Designing a minibinder against a C-type lysozyme inhibitor domain from Nitratireductor arenosus

An arginine on one of the target's strands stands out at this site, a positive charge beside a patch of leucine, isoleucine and methionine, with loops rich in glycine, alanine and proline on either side. The target is a C-type lysozyme inhibitor domain-containing protein from Nitratireductor arenosus, and the 85-residue binder meets it mainly through its first and third helices. All structures and outcomes here are model predictions, and none comes from an experiment.

Target sequence: MADGSGADAGRASAPRGKATYRCDDGARMAVENRGASVIVTVDDSAPIILPASPADSRIRYGAPPYALLLDRNEALLMKSGAAPNTCRR

Starting binder: MNPNESASAIFYRVYRRVWSKLLELGGTPEGLAEVAEEGARGEREIEENPSFSPEDVELAKKLLKALIKDLLIAYIYLKEKAAAQ

Backbone model:
Amino acid sequence: MADGSGADAGRASAPRGKATYRCDDGARMAVENRGASVIVTVDDSAPIILPASPADSRIRYGAPPYALLLDRNEALLMKSGAAPNTCRR
Amino acid sequence: MNPNESASAIFYRVYRRVWSKLLELGGTPEGLAEVAEEGARGEREIEENPSFSPEDVELAKKLLKALIKDLLIAYIYLKEKAAAQ
């Protein structure tokens, strides 16, 4: 039996599959959540593949220069040299 | 008030506080000490949350440390770009 509860302690999940977020800087961020990795596309830029890091997390995804915190309907996109960008769906 | 507070709620609170301290104080020794204090506060909030198993506490603390590193890297390089302009 699947545990349908919303356990949130570092393993809380965002929805699997594709979702679009609206970001505070006005950008649109598409995220395809594959569990162990995500594919991130900001506006019309090339897609970025970010693995879960650490590998057992389902909240943080990252590979230099990017890091993404992703949980439920919120996301925080961080990049070396840019102000963090809060996005919501 | 709510034992259902998620780890990400704690992470977003730490993010806002740390980024605010970095913008106010910069990468000075005082600024970095304040960032470390916000990190320690976040870790205590994780440890004190009754909803977290010991394994979840350890993962959440790992993620919090990564978040702080992510923010420091973002800030340092952003300051370098601004100085080059």
């Amino acid at each position: 039996m699947a545990d349908g509860s919303g356990a949130d302690a570092g393993r809380a999940s965002a929805p699997r599959g594709k979702a679009t977020y609206r970001c505070d800087d006005g950008a649109r961020m598409a995220v395809e959540n594959r569990g162990a990795s995500v594919i991130v596309t900001v506006d019309d830029s090339a897609p970025i593949i970010l693995p879960a890091s650490p590998a057992d997390s389902r909240i943080r995804y990252g590979a230099p220069p990017y890091a993404l915190l992703l949980d439920r309907n919120e996301a925080l996109l961080m990049k070396s040299g840019a102000a963090p960008n809060t996005c919501r769906r | 008030m709510n034992p259902n507070e998620s780890a990400s709620a704690i992470f977003y609170r730490v993010y806002r506080r740390v980024w605010s301290k970095l913008l106010e104080l910069g990468g000075t020794p005082e600024g970095l000490a304040e960032v470390a204090e916000e990190g320690a506060r976040g870790e205590r909030e994780i440890e004190e949350n009754p909803s977290f198993s010991p394994e979840d506490v350890e993962l959440a603390k790992k993620l919090l440390k990564a978040l702080i590193k992510d923010l420091l890297i973002a800030y340092i390089y952003l300051k370098e770009k601004a100085a080059a302009q």

Each trial edits the binder and is compared with the baseline, meaning the best design so far.

The first trial puts glutamine in place of Leu59, a third-helix residue resting on the target's Gly10. The result is far inferior by the score. Glutamine hydrogen-bonds to the target's Asp56, but that apparently does not make up for the leucine's nonpolar packing.

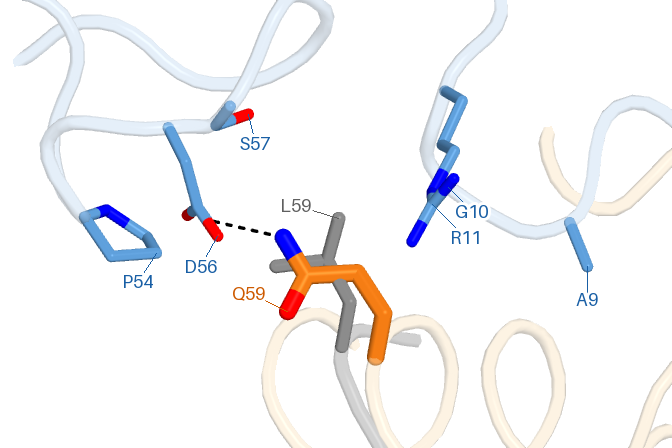
Glutamine in place of Leu59 near the target's Gly10 and Asp56, with the old side chain gray, the new one orange and target residues blue. Each close-up shows one of several predicted models, with close polar atoms joined by dashes; a bond that most other predictions lack is treated as absent in the text.

Next come leucine in place of Tyr15, which lies against the target's Leu76 and Pro84, and aspartate in place of Leu78, which covers the target's Gly81 and Ala82. Together they are predicted to weaken binding. Leu15 only grazes the target's Leu69 and Leu76, and Asp78 keeps just Gly81. Both edits give up nonpolar contact, so either could be responsible.

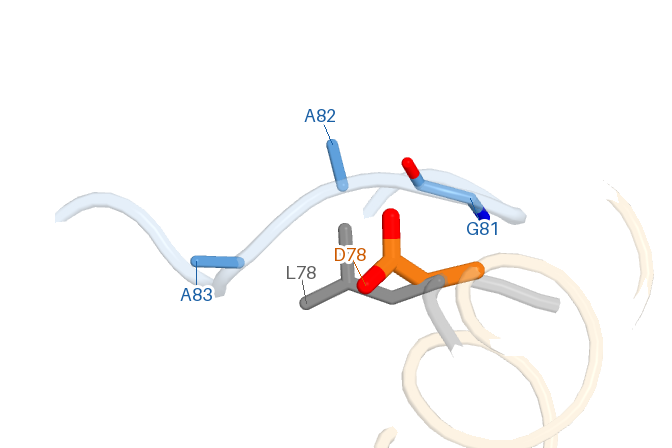
Aspartate in place of Leu78, with the target's Gly81, Ala82 and Ala83.

Another pair is histidine in place of Phe11, which packs against the target's Ile59, and tyrosine in place of Lys81, which hydrogen-bonds to the backbone of the target's Gly81. This design is far inferior by the score, and the model cannot place it reliably. A more polar ring on a greasy patch and a lost hydrogen bond are both plausible causes.

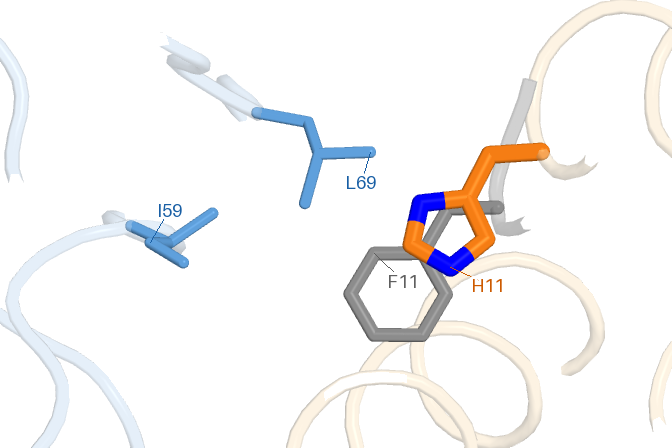
Histidine in place of Phe11, with the target's Ile59 and Leu69.

The fourth trial has lysine in place of Glu55, a third-helix residue that just brushes the target's Arg11. Binding is predicted to weaken. The lysine finds no lasting contact. Even a loosely held negative charge may be useful near that arginine, and this edit reverses it.

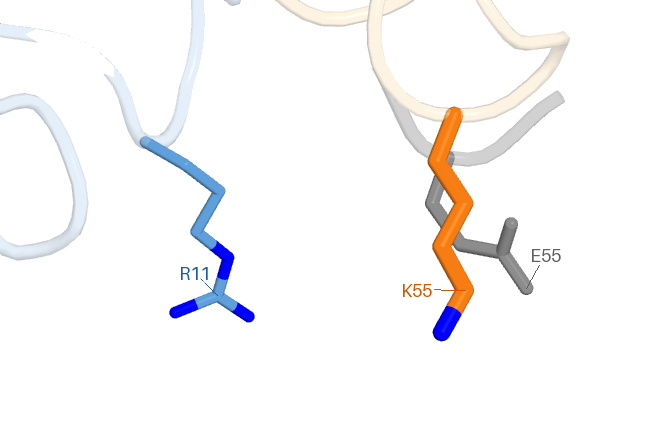
Lysine in place of Glu55, with the target's Arg11.

Threonine in place of Glu55, again beside the target's Arg11, is then combined with valine in place of Ile73, which touches the target's Ser80. The pair is inferior by the score. Both contacts persist, but the binder's Asp56 now sits close to the target's Asp8. That repulsion or the missing glutamate charge could account for the result.

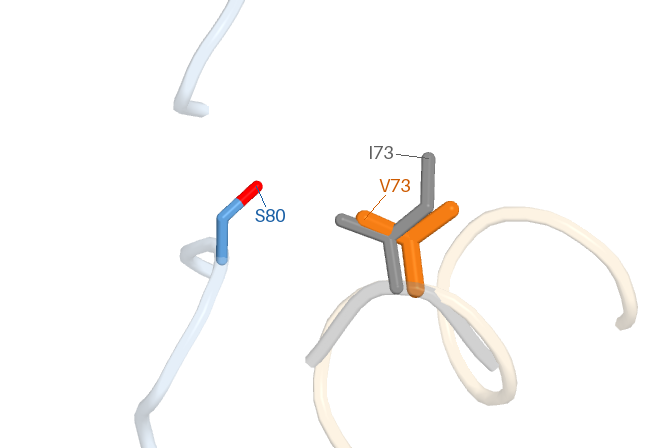
Valine in place of Ile73, with the target's Ser80.

The sixth trial puts methionine in place of Tyr12 and glutamate in place of Ala82. The first-helix tyrosine packs along the target's Glu74, Ala75 and Leu76 and hydrogen-bonds to the backbone of the last two, while the alanine has no regular partner. The design is superior by the score and becomes the baseline. Met12 keeps the packing on Glu74 and Leu76, the binder's Arg16 gains a salt bridge to Glu74, and Glu82 makes no consistent contact. A flexible methionine may make room for that bridge, though neither edit is tested alone.

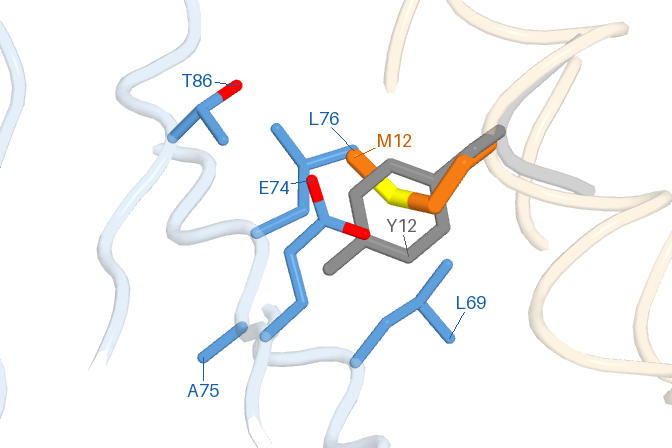
Methionine in place of Tyr12, with the target's Leu69, Glu74, Ala75 and Leu76.

With isoleucine in place of Ala66, which sits against the target's Arg60, the design is about level by the score, and the baseline stands. Isoleucine also reaches the target's Pro54. There seems to be spare room here, with little reward for filling it.

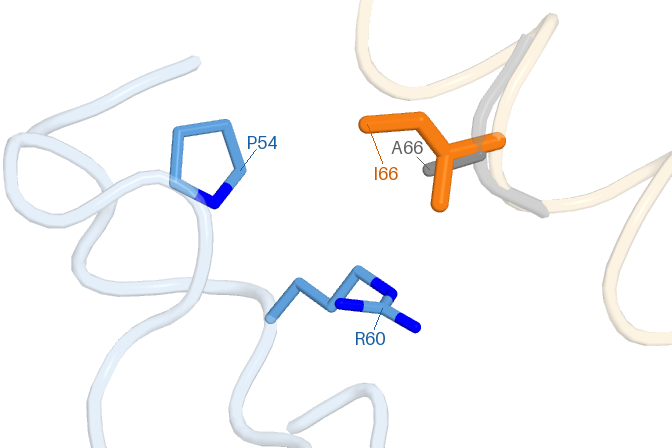
Isoleucine in place of Ala66, with the target's Pro54 and Arg60.

Valine in place of Leu67 alters a residue that packs on the target's Leu69 and Met78. This edit is predicted to weaken binding sharply. Valine still meets Leu69 but loses Met78, which suggests that leucine's length is needed to span the hydrophobic strand surface.

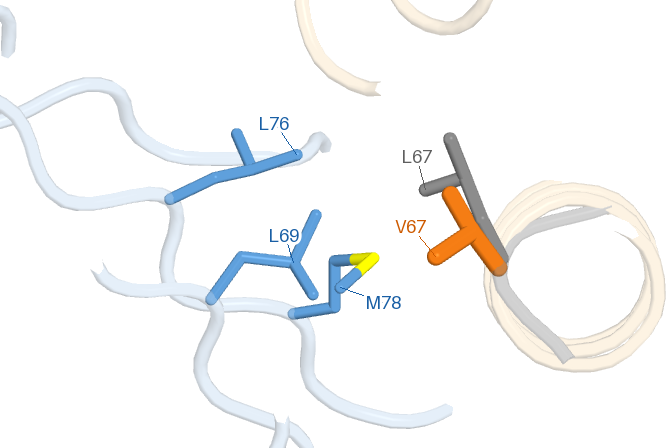
Valine in place of Leu67, with the target's Leu69, Leu76 and Met78.

The ninth trial combines tyrosine in place of Phe52, a loop residue with no stable target contact in this baseline, and valine in place of Glu55, at the edge of the target's Arg11. By the score it is far inferior. Tyr52 skims the target's Ala7, and Val55 holds no contact. Losing the glutamate may again contribute, but the contacts do not explain so large a drop.

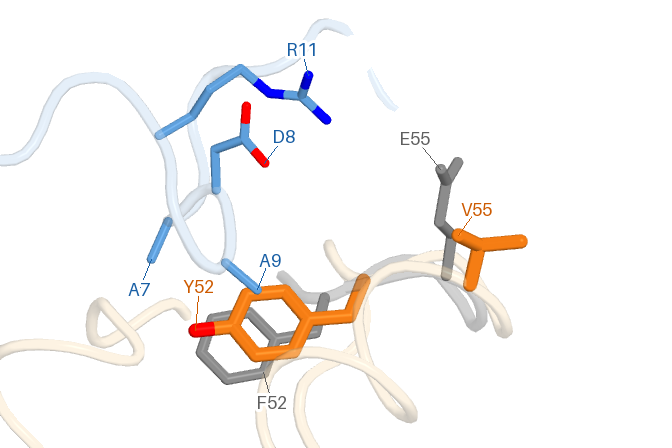
Tyrosine in place of Phe52 and valine in place of Glu55, with the target's Ala7, Asp8, Ala9 and Arg11.

On the first helix, tyrosine goes in place of Trp19, whose ring lies over the target's Ala83 and Pro84. The prediction is for much weaker binding. Tyrosine keeps only Pro84, so the broader tryptophan ring is probably needed to cover this loop.

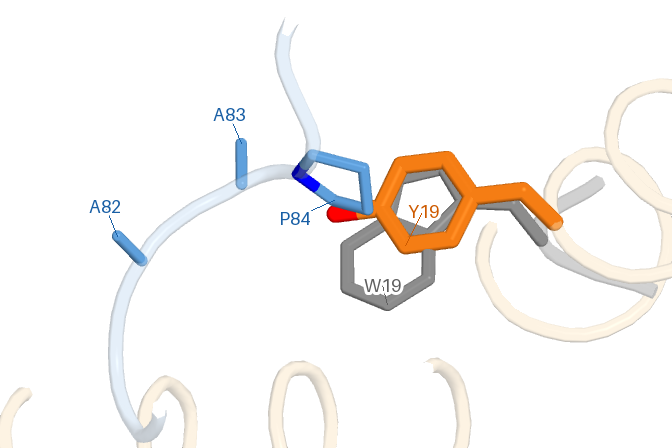
Tyrosine in place of Trp19, with the target's Ala82, Ala83 and Pro84.

Tyrosine in place of Leu59 returns to the contact with the target's Gly10. It proves far inferior by the score. The ring still touches Gly10 and the binder's Ala7 gains a backbone hydrogen bond to the target's Asp8, but the binder's Leu63 loses the target's Arg60. The bulky ring may be disturbing the packing one helical turn away.

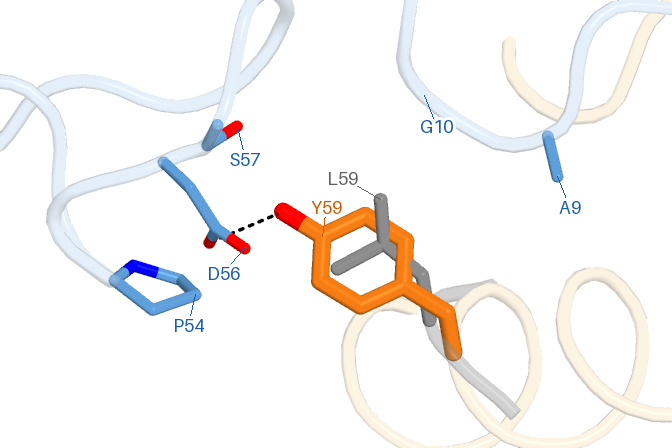
Tyrosine in place of Leu59, with the target's Gly10, Pro54, Asp56 and Ser57.

The twelfth trial has tyrosine in place of Leu63, which nestles among the target's Pro54, Ile59 and Arg60. Predicted binding is greatly weakened, and no dependable pose emerges. The likeliest reading is that this space is too tight for the ring.

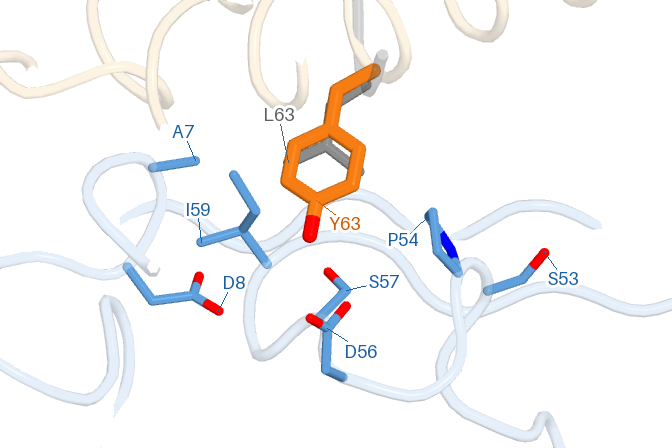
Tyrosine in place of Leu63, with the target's Pro54, Ser57 and Ile59.

Near the end of the third helix, phenylalanine goes in place of Leu78 and glycine in place of Lys81. Both old residues touch the target's Gly81, and the lysine also hydrogen-bonds to its backbone. The combination is far inferior by the score. Phe78 lies on the target's Ala82 and Ala83 instead, and the new glycine loses contact. The missing hydrogen bond, glycine's poor helix propensity or the larger ring could each be to blame.

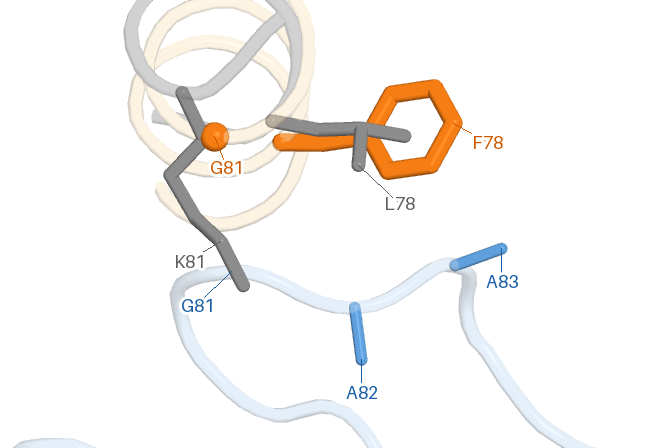
Phenylalanine in place of Leu78 and glycine in place of Lys81, with the target's Gly81, Ala82 and Ala83.

Then comes tyrosine in place of Leu71, which sits against the target's Met78 and Pro84. This is predicted to weaken binding severely, and the model settles on no convincing complex. A rigid ring with a hydroxyl probably fits poorly between those nonpolar neighbors.

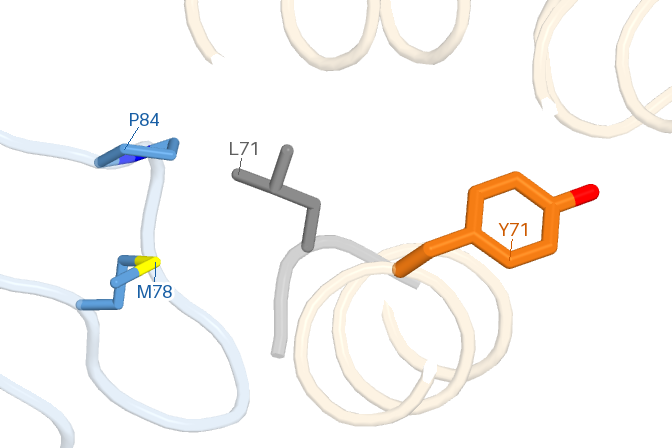
Tyrosine in place of Leu71, laid onto the earlier design's pose, with the target's Met78 and Pro84.

The fifteenth trial pairs glutamate in place of Leu59, on the target's Gly10, with arginine in place of Lys69, which has no settled target contact. The outcome is far inferior by the score. Glu59 lands near the target's Asp56, Arg69 finds no partner, and the binder's Ile73 loses the target's Ser80. Repulsion between the two acids is the natural suspect, although the edits are not separated.

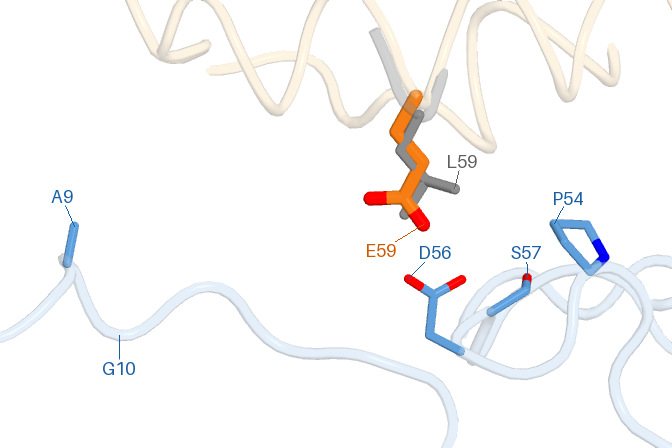
Glutamate in place of Leu59, with the target's Gly10, Pro54, Asp56 and Ser57.

Valine in place of Leu63 revisits the space bounded by the target's Pro54, Ile59 and Arg60. It is predicted to strengthen binding and is carried forward. Valine keeps Pro54 and Arg60, and the binder's Leu59 now packs on the target's Pro54, Asp56 and Ser57, although the salt bridge from the binder's Arg16 to the target's Glu74 drops out. A smaller side chain may let the helix settle against this loop, which agrees with the tyrosine result.

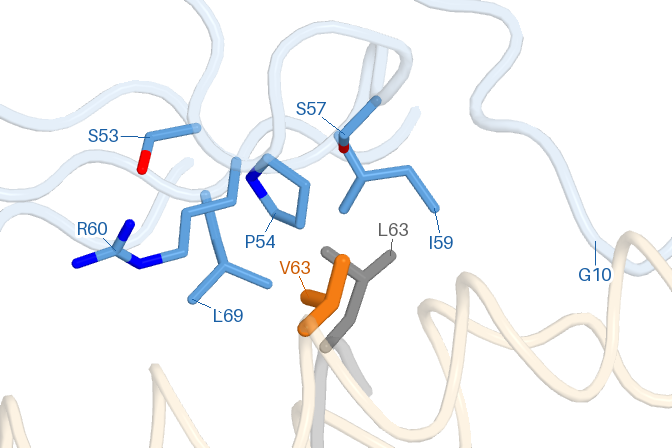
Valine in place of Leu63, with the target's Pro54, Ser57, Ile59 and Arg60.

The next edit is leucine in place of Phe11, which in this baseline touches the target's Ile59 and Leu69. The design is superior by the score and takes over as the baseline. Leucine keeps both contacts, while the binder's Ser8 gains Ile59 and its Met12 gains Leu69. Trimming the ring while staying hydrophobic seems to let the neighbors close in.

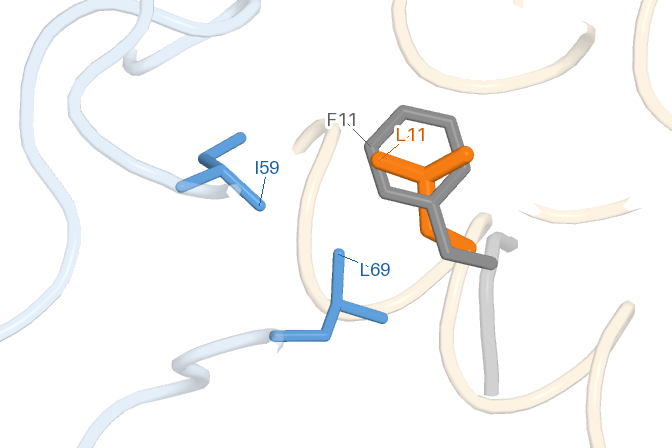
Leucine in place of Phe11, with the target's Ile59 and Leu69.

Tyrosine in place of Ala66, on the target's Arg60, is tried with alanine in place of Ile73, on the target's Ser80. Predicted binding is essentially unchanged, and neither edit is kept. Tyr66 adds the target's Pro54, and Ala73 keeps Ser80 and forms a backbone hydrogen bond to the target's Gly81. Meanwhile the binder's Leu71 loses the target's Pro84 and its Lys81 stops packing on Gly81, so gains and losses may cancel.

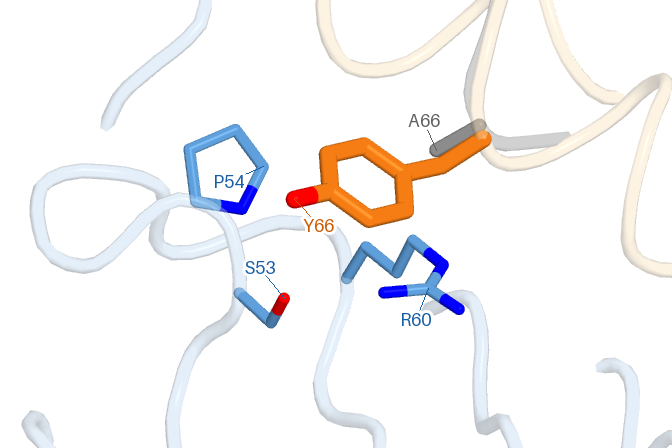
Tyrosine in place of Ala66, with the target's Ser53, Pro54 and Arg60.

Histidine in place of Leu59 changes a residue now resting on the target's Pro54, Asp56 and Ser57. The two designs are roughly tied by the score, so leucine stays. Histidine keeps only Ser57, and the binder's Asp70 loses the target's Ala67. The contacts do not explain why histidine is tolerated when glutamine and tyrosine are not, but those were tried on earlier baselines, before the binder had Val63.

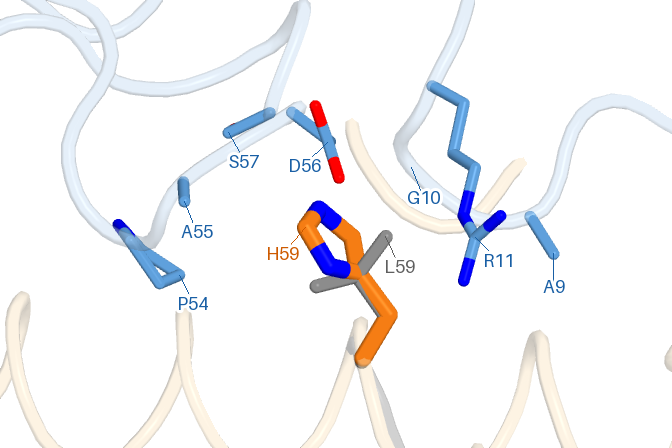
Histidine in place of Leu59, with the target's Pro54, Asp56 and Ser57.

The best design overall carries Leu11, Met12, Val63 and Glu82. It is far superior to the start by the score, and its interface is predicted with confidence.

Final binder: MNPNESASAILMRVYRRVWSKLLELGGTPEGLAEVAEEGARGEREIEENPSFSPEDVELAKKVLKALIKDLLIAYIYLKEKEAAQ

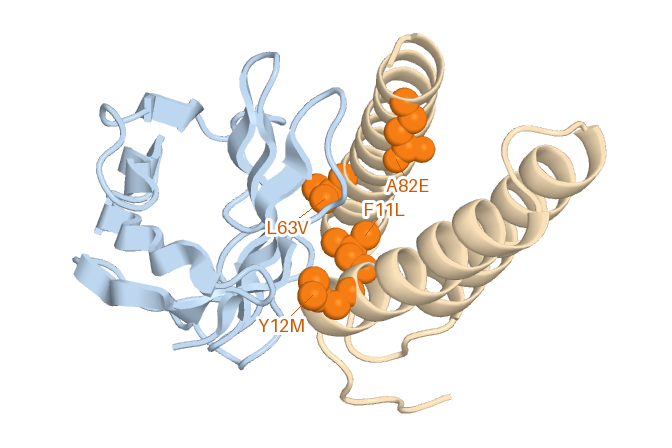
The whole final complex, with the target pale blue, the binder pale orange and the side chains that differ from the start as orange spheres.

The predictions favor a closely fitted hydrophobic center. Binder positions 11 and 12 do best with leucine and methionine against the target's Ile59, Leu69 and Leu76, and position 63 with a small valine against its Pro54 and Arg60. The binder's Leu67 and Leu71 should keep their size beside the target's Met78, and Trp19 its broad ring over the target's Ala83 and Pro84. The binder's Tyr15, Leu78 and Lys81 also look worth keeping, though they are only edited in pairs.

Around that center, the final model has salt bridges from the binder's Asp70, Asp56 and Arg16 to the target's Arg60, Arg11 and Glu74 respectively, and a hydrogen bond from the binder's Ser8 to the target's Asp71, none of them tested directly. Binder position 66 tolerates larger side chains without clear gain. The predictions argue against tyrosine at binder positions 19, 59, 63 and 71, shortening Leu67, replacing Glu55, and putting glutamine or probably an acid at position 59 beside the target's Asp56.